Interviewer: What is the target?

Designer: A LysR family transcriptional regulator from Paenibacillaceae; the chain here may be only one domain of it. LysR proteins are bacterial regulators that bind DNA.

Interviewer: For readers following along, the target sequence is: MSIWLIGSLEGGYFVELRQLEYFIQICKSGSFTKAKEELGVTQPTLSQQIRVLEDENNIPLFDRVNRGVEVTEAGKVLLNKGNAIMELLEEVRNEIHNRRHKTIESISIGC
And the starting antibody, heavy chain (HC) then light chain (LC), is: VH: QVQLQQSGPEVVKPGASVKMSCKASGYSFVLFNIHWVRQKPGQGLDWIGYIRPYDGKADYDEKFKGKATLTSDTSTSTAYMELSSLRSEDTAVYYCARTHPDDYDIIAFAYWGQGTLVTVSS VL: DIVMTQSPDSLAVSLGERVTMNCKSSQSLLDSDDGNNYLAWYQQKPGQSPKLLIYWASTRASGVPDRFSGSGSGTDFTLTISSVQAEDVAVYYCQQSYDGITFGGGTKLEIK

A model of the two together, with the target as the first chain:
Amino acid sequence: MSIWLIGSLEGGYFVELRQLEYFIQICKSGSFTKAKEELGVTQPTLSQQIRVLEDENNIPLFDRVNRGVEVTEAGKVLLNKGNAIMELLEEVRNEIHNRRHKTIESISIGC
Amino acid sequence: QVQLQQSGPEVVKPGASVKMSCKASGYSFVLFNIHWVRQKPGQGLDWIGYIRPYDGKADYDEKFKGKATLTSDTSTSTAYMELSSLRSEDTAVYYCARTHPDDYDIIAFAYWGQGTLVTVSS
Amino acid sequence: DIVMTQSPDSLAVSLGERVTMNCKSSQSLLDSDDGNNYLAWYQQKPGQSPKLLIYWASTRASGVPDRFSGSGSGTDFTLTISSVQAEDVAVYYCQQSYDGITFGGGTKLEIK
């Protein structure tokens, strides 16, 4: 399920969760080709989303010097903080899941 | 709509320096490197180097180290190449070029300037 | 340094003929991690800047006619024009981007 990060109507957020997932996967995989396979998307789709992210912030996240992926200093910041964001989202998901289980068990017992 | 517009032809004497420009439009200048390529009269293409506008890093093919200096000005979206200590064998057309827009793994030049002719004559 | 060798240096063909020209690299251009060959082809018509035709050995760039195709892998690559037209008179260059950037010496195509 795509979680739409509510950017402000005027661009209060500089990254969408999908773009962040794509960016992290590209860094992890070391190439756009490998990342598209892991994500189950086309390479034009992947490149397009990273392009939008870089254009909206006017800051390159990858260098385009030789074959392969080199992450810029701005990209390293996004990678480090992006990983922390994704960990927090997983913690939220887990906490909500645990409350669902507790609620279901309470209803079953109270009946 | 990506356009690279280069400065006009130069005629210079041996020993002089020349600085040419490559003005970019139709895209975010800081997001793409500008590469430079030499073509001597009647000959093929030689890669010179690139400039990274984001932080000003440049890198050069070994035979152009000390000959070419690459810079950029992000406020005017313009890349520059300075050639020093010119000799007659430096007479050539010099192109600026940018890579394909839709793939980060491709170093293939989809956009080219019109070229700047530098003529070194005694 | 990866040396790029093109052959033939020049050729002349009749309109409508099929043309092949070759590009050899001194090292493999195939990246085993992503499966891509880092080889591009350019067309340069007289008095004009180079124009990208093919990248990744076989992917046609936008706006390039279907009669142009690239093939090959590793060290041996071919550019094919299936039915040569008058506007195809040009010099054709291959270029590697596997390690640094180097161009081949070119193949000049003429019409008889």

Designer: Residues are numbered sequentially along each chain, not by an antibody scheme. No binding has been measured here: every structure, and every verdict drawn from one, is a computed prediction.

Interviewer: Where does the antibody sit?

Designer: On a patch built from target helices (F32, K34, Q43, S47, R51, E54 and D55 among them), strand residues D63, R64 and V69, and loops carrying N58 to P60 and V65 to G68. It is rich in positive charge, with K34, R51, R64 and R67, but also has acids and greasy spots. In the starting model, HC Y104 reaches into the middle, touching F32, R51, E54 and R64. HC R52 pairs with target D63, while LC D31 and D33 form salt bridges with R67 and K34.

Interviewer: The first trial pairs HC S28Y with LC Y38F. Are these substitutions deleterious to predicted binding of the target?

Designer: In the parent sequence, HC S28 only grazes D55 and N58, and LC Y38 lies against R67. The prediction is yes, strongly deleterious, so the parent sequence stays. The model no longer places the antibody reliably, so there are no new contacts to interpret. The pair can't be separated here, and the contacts don't explain so large a drop.

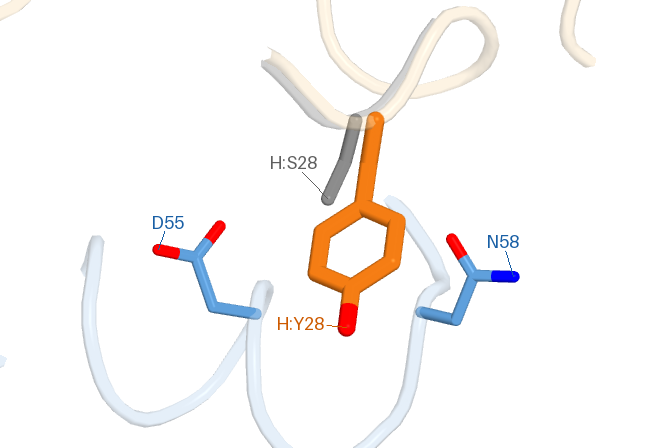
HC S28Y beside target residues D55 and N58, with the old side chain in gray, the new one in orange and the target's residues in blue. Throughout, dashed lines are the polar contacts of just the one model drawn; the text goes by what most predictions agree on, which may be fewer bonds.

Interviewer: I need a binder at least as good as the parent sequence. Is HC I107L predicted to clear that bar?

Designer: I107 packs against R64, V65 and N66. Yes, the prediction is that L107 matches it, without surpassing it, so the parent sequence is unchanged. L107 keeps V65 and N66 but gives up R64. Leucine is about as large and greasy as isoleucine, which probably explains the tie.

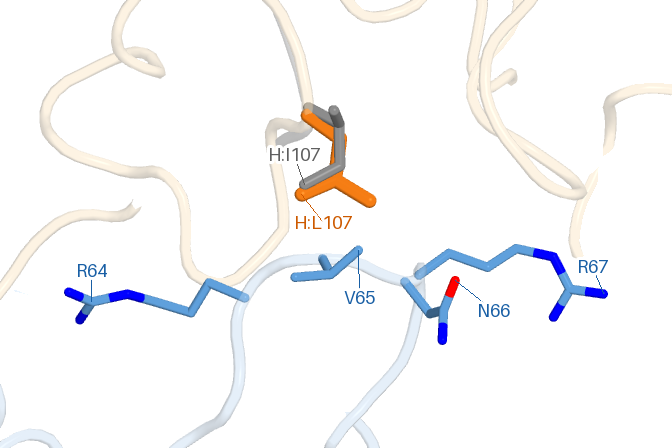
HC I107L, drawn with target residues R64, V65, N66 and R67.

Interviewer: Next, HC I107F with LC Y98H and LC G100A. Would this variant outcompete the parent sequence for the target?

Designer: I107 has the contacts just described. LC Y98 packs on R67 and hydrogen-bonds to it through both backbone and side chain, and LC G100 sits loosely near N66. Plausibly it would lose, by the prediction, and it is not carried forward. Yet F107 adds R67 to its contacts, H98 keeps the links to R67, and A100 stays near N66. Elsewhere, HC Y104 loses F62 while HC D103 gains Q43. The contacts don't explain the loss or single out a culprit.

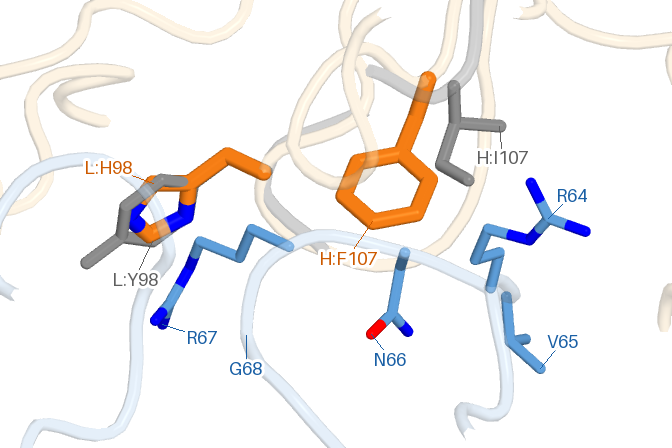
HC I107F and LC Y98H, near target residues R64, V65, N66, R67 and G68.

Interviewer: What is the expected binding outcome of HC Y54V, HC D102R and LC D31E together?

Designer: Y54 packs on I59 and P60, D102 lies loosely by S47, and LC D31 has its salt bridge with R67. Probably diminished binding; the parent sequence stands. V54 keeps only P60, R102 makes just loose contact with P44 and S47, and E31 preserves the salt bridge, as its unchanged charge would suggest. HC Y104 also loses S47. With three substitutions at once, the cause stays open.

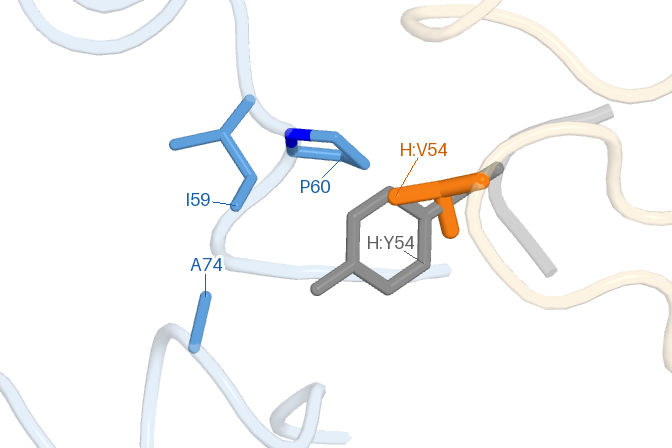
HC Y54V against target residues I59, P60 and A74.

Interviewer: Consider HC Y54F, LC D31I and LC D33Y. Do they raise, lower, or preserve predicted binding?

Designer: Y54 covers I59 and P60, D31 pairs with R67, and D33 pairs with K34. The prediction is that the trio lowers binding, so it is dropped. F54 keeps both of its neighbors. I31 still packs on R67, but without the salt bridge, and Y33 turns to S31, leaving K34 unpaired. Losing two negative charges opposite two positive ones is a likely contributor, though this trial doesn't isolate it.

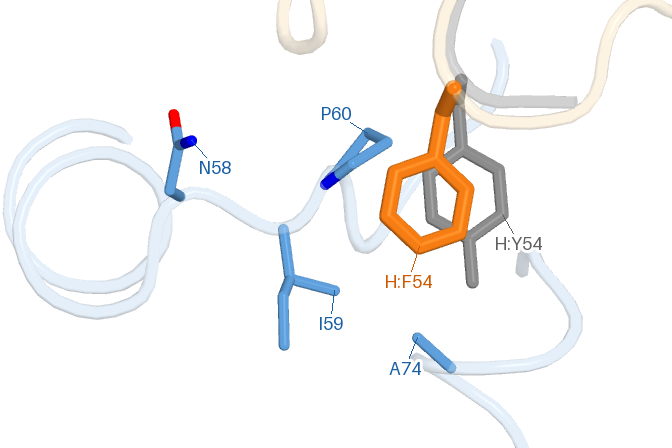
HC Y54F with target residues N58, I59, P60 and A74.

Interviewer: Now HC S28N with LC D99E. Is that pair deleterious to predicted binding?

Designer: S28 merely brushes D55 and N58, and LC D99 has no steady contact with the target. No, the pair is predicted to be advantageous, and it becomes the new parent sequence. N28 now hydrogen-bonds to N58, while E99 still touches nothing. Asparagine's polar side chain suits this polar spot, so N28 is the likelier contributor, though the two were not tested apart.

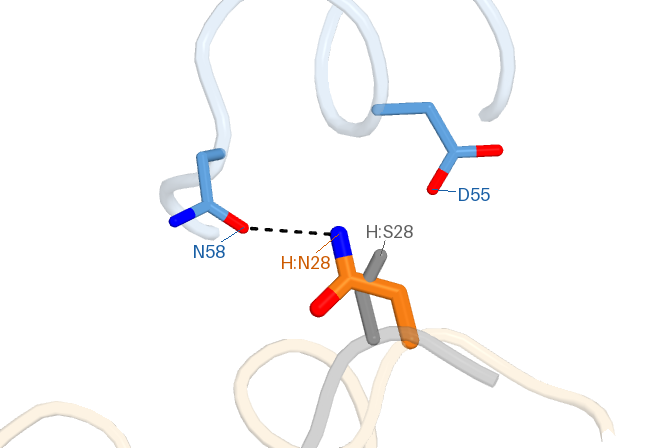
HC S28N facing target residues D55 and N58.

Interviewer: With that as the bar to clear, does HC Y104T with LC Y98W make it?

Designer: In this parent, Y104 packs on F32, S47, I50, E54, F62 and R64, with hydrogen bonds to E54 and R64. LC Y98 has its packing and hydrogen bonds at R67. The prediction is no, it falls short, and the parent sequence remains. T104 reaches only F32 and R64. W98 keeps its packing and backbone hydrogen bond but loses the side-chain one. Threonine is probably too small to fill tyrosine's place, though W98 may share the blame.

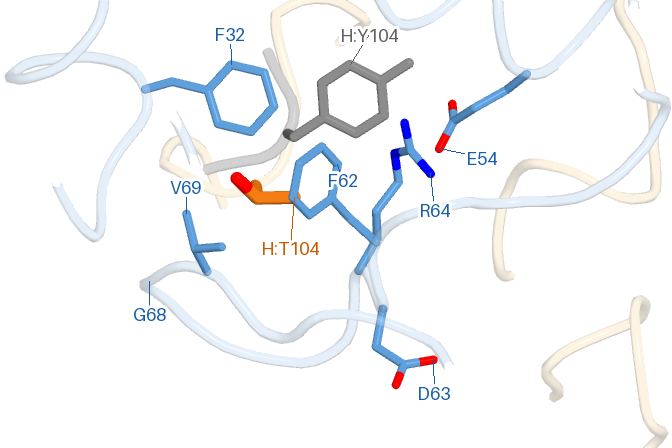
HC Y104T among target residues F32, E54, F62, D63, R64, G68 and V69.

Interviewer: Would HC A108V outcompete the parent sequence for the target?

Designer: A108 has no steady contact with the target. Yes, by the prediction it plausibly would, and A108V joins the parent sequence. V108 touches nothing either. Around it, the backbones of HC H100 and D103 gain hydrogen bonds to R64, while HC L31 and Y104 lose theirs to that residue. The effect may be indirect, but the contacts don't show how.

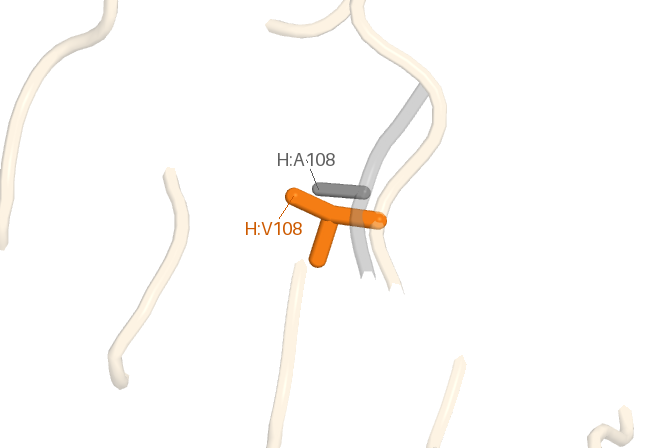
HC A108V, with no target residue close enough to be drawn.

Interviewer: What is the expected binding outcome of HC V30M, HC Y50K and LC S97P?

Designer: V30 packs on N58, Y50 packs on V65, and LC S97 sits loosely by R67. Probably improved binding, so all three are carried forward. M30 makes only light contact with N58 and P60, and K50 only light contact with R64. P97 gains a backbone hydrogen bond to N66. HC T99 now packs on and hydrogen-bonds to R64, although LC D31 loses its salt bridge with R67. Gains and losses are mixed, and none of the three can be credited alone.

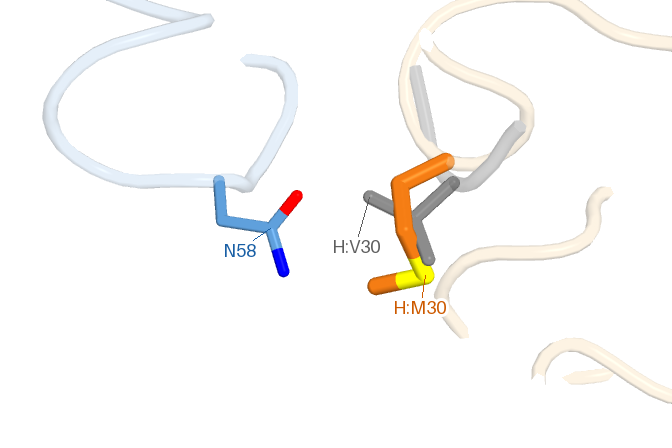
HC V30M next to target residue N58.

Interviewer: Consider HC D105S. Does it raise, lower, or preserve predicted binding?

Designer: D105 is busy in this parent: it packs on S31, F32 and G68 and hydrogen-bonds to T33, to the backbones of F32 and T33, and, backbone to backbone, to G68. The prediction is that the substitution preserves binding, so the parent sequence is kept. S105 has just one hydrogen bond, to Q43. New hydrogen bonds from HC L31, K50 and D102 may compensate, even though T99 loses R64.

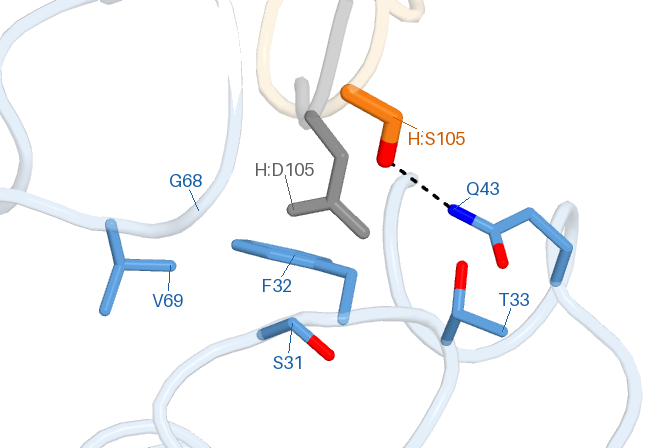
HC D105S, with target residues S31, F32, T33, Q43, G68 and V69.

Interviewer: Are HC P101Y and LC Y98N, made together, deleterious to predicted binding?

Designer: P101 offers a backbone hydrogen bond to R51, and LC Y98 packs on R67 with a backbone hydrogen bond to it. The prediction is yes, deleterious, and the parent sequence holds. Y101 packs on R51 but loses the hydrogen bond. N98 still packs on R67, also without its hydrogen bond. Those two losses plausibly matter, but their shares are unknown.

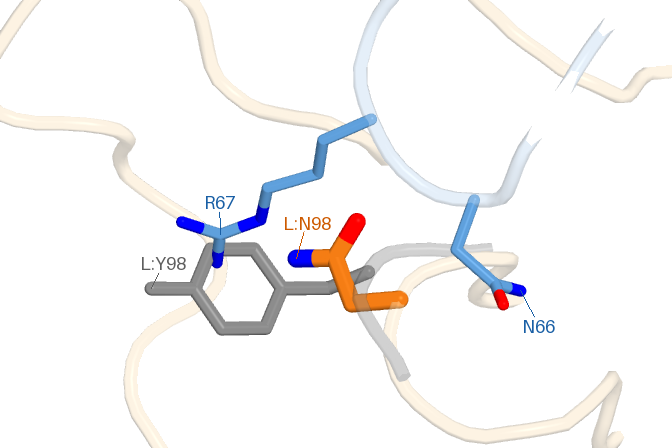
LC Y98N by target residues N66 and R67.

Interviewer: Again I need something at least as good as the parent sequence. Does HC F32L clear that bar?

Designer: The antibody's own F32 packs on target R51 and R64. Yes, the prediction is that it matches, but it offers no gain, so the parent sequence stays. L32 only grazes R64, and HC T99 loses its contacts there. HC P101 gains a backbone hydrogen bond to R64 and Y104 regains I50, which may balance the account.

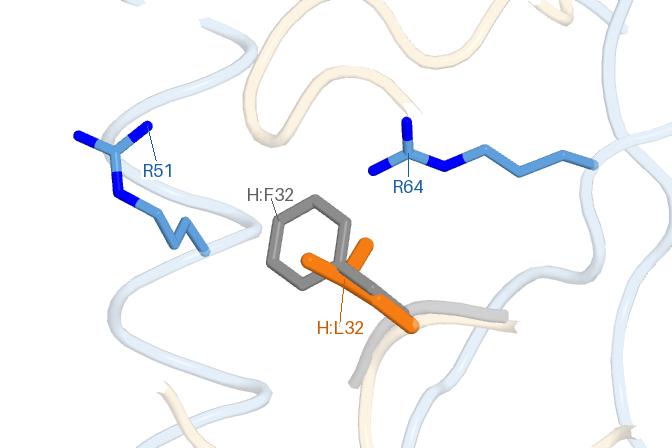
HC F32L near target residues R51 and R64.

Interviewer: Would HC N33L with HC Y104Q outcompete the parent sequence for the target?

Designer: N33 barely reaches D63. Y104 packs on F32, S47, R51, R64 and V69 and hydrogen-bonds to R51 and E54. Plausibly it would lose, by the prediction, and it is set aside. L33 has no steady contact. Q104 keeps F32 and R64, with hydrogen bonds to R64, but lets go of S47, R51, E54 and V69. Glutamine is polar but lacks the aromatic ring, a likely handicap here, with N33L as a possible accomplice.

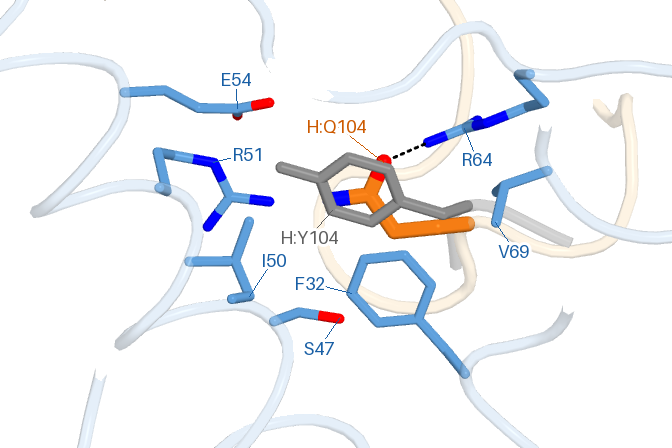
HC Y104Q surrounded by target residues F32, S47, I50, R51, E54, R64 and V69.

Interviewer: What is the expected binding outcome of LC Y38F and LC Y98F?

Designer: Both tyrosines pack on R67, and Y98 adds a backbone hydrogen bond. Probably unchanged binding, so the parent sequence stays put. Both phenylalanines still pack on R67, and F98 keeps the backbone hydrogen bond. The rings apparently suffice here without their hydroxyls.

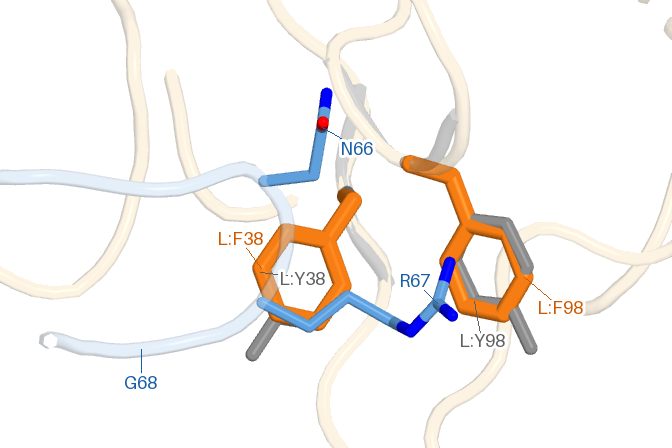
LC Y98F and LC Y38F around target residues N66, R67 and G68.

Interviewer: Consider HC Y54S. Does it raise, lower, or preserve predicted binding?

Designer: Y54 packs on P60 and T72 in this parent. It preserves binding, according to the prediction, and the parent sequence is not replaced. S54 keeps P60 and loses T72. A smaller side chain seems tolerable at this edge.

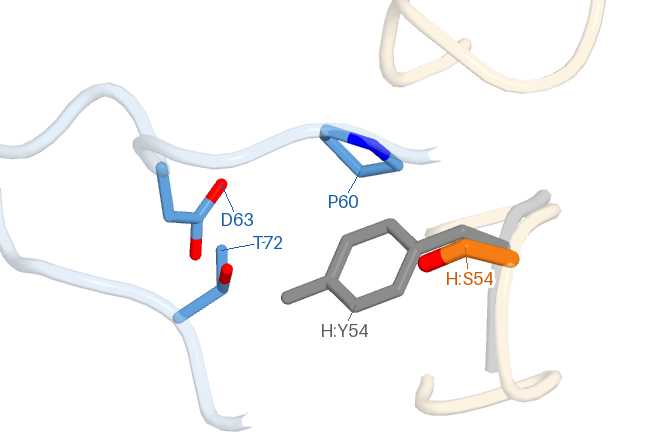
HC Y54S beside target residues P60, D63 and T72.

Interviewer: Which design comes out on top after the last trial?

Designer: The parent sequence that took shape with V30M, Y50K and S97P. It carries HC S28N, V30M, Y50K and A108V, plus LC S97P and D99E, and is predicted to bind far better than the start. Its sequence, HC then LC, is: VH: QVQLQQSGPEVVKPGASVKMSCKASGYNFMLFNIHWVRQKPGQGLDWIGKIRPYDGKADYDEKFKGKATLTSDTSTSTAYMELSSLRSEDTAVYYCARTHPDDYDIIVFAYWGQGTLVTVSS VL: DIVMTQSPDSLAVSLGERVTMNCKSSQSLLDSDDGNNYLAWYQQKPGQSPKLLIYWASTRASGVPDRFSGSGSGTDFTLTISSVQAEDVAVYYCQQPYEGITFGGGTKLEIK

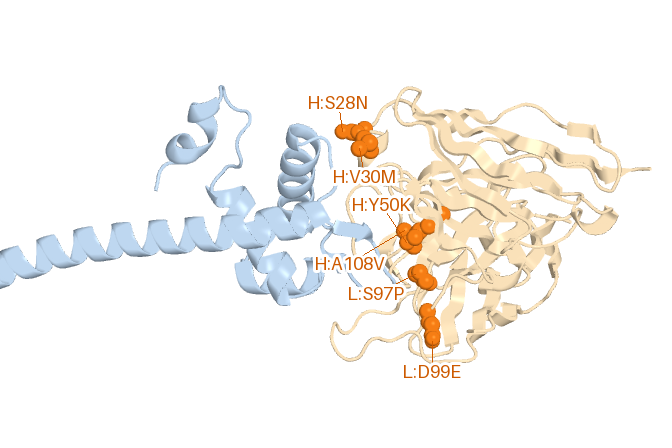
The whole final complex, target in pale blue and binder in pale orange, with the side chains that differ from the start shown as orange spheres.

Interviewer: So what does this target want from a binder?

Designer: The predictions favor a large aromatic at HC 104, in the middle of the patch. Threonine and glutamine both shed contacts there, and both trials lost, though each had a partner substitution. At LC 98, they favor an aromatic ring on R67 with the backbone hydrogen bond intact. Phenylalanine does as well as tyrosine, while histidine, tryptophan and asparagine appear only in losing combinations.

Interviewer: And charge?

Designer: Keep the acids at LC 31 and 33, facing R67 and K34. Removing both went with a predicted loss, though Y54F was changed too. D31E kept its salt bridge within a losing trio, so charge alone promises nothing. HC R52, opposite D63, was never varied, but its salt bridge persists in the final model.

Interviewer: What about the edges?

Designer: At HC 28, a small polar residue such as asparagine looks best. Tyrosine there is worth avoiding: its trial collapsed, and its partner, Y38F, later proved harmless alongside Y98F in another parent. HC 107 accepts isoleucine or leucine; phenylalanine is unproven, having lost only in company. HC 32, 54 and 105 look forgiving, since leucine, serine and serine, respectively, each held level alone. HC P101 is safer left in place, because its backbone holds R51 and its one replacement lost, alongside Y98N.

Interviewer: Any caution about the gains?

Designer: A108V helped on its own in the predictions without touching the target, so contacts aren't the whole story. V30M, Y50K and S97P are best treated as a package until someone separates them.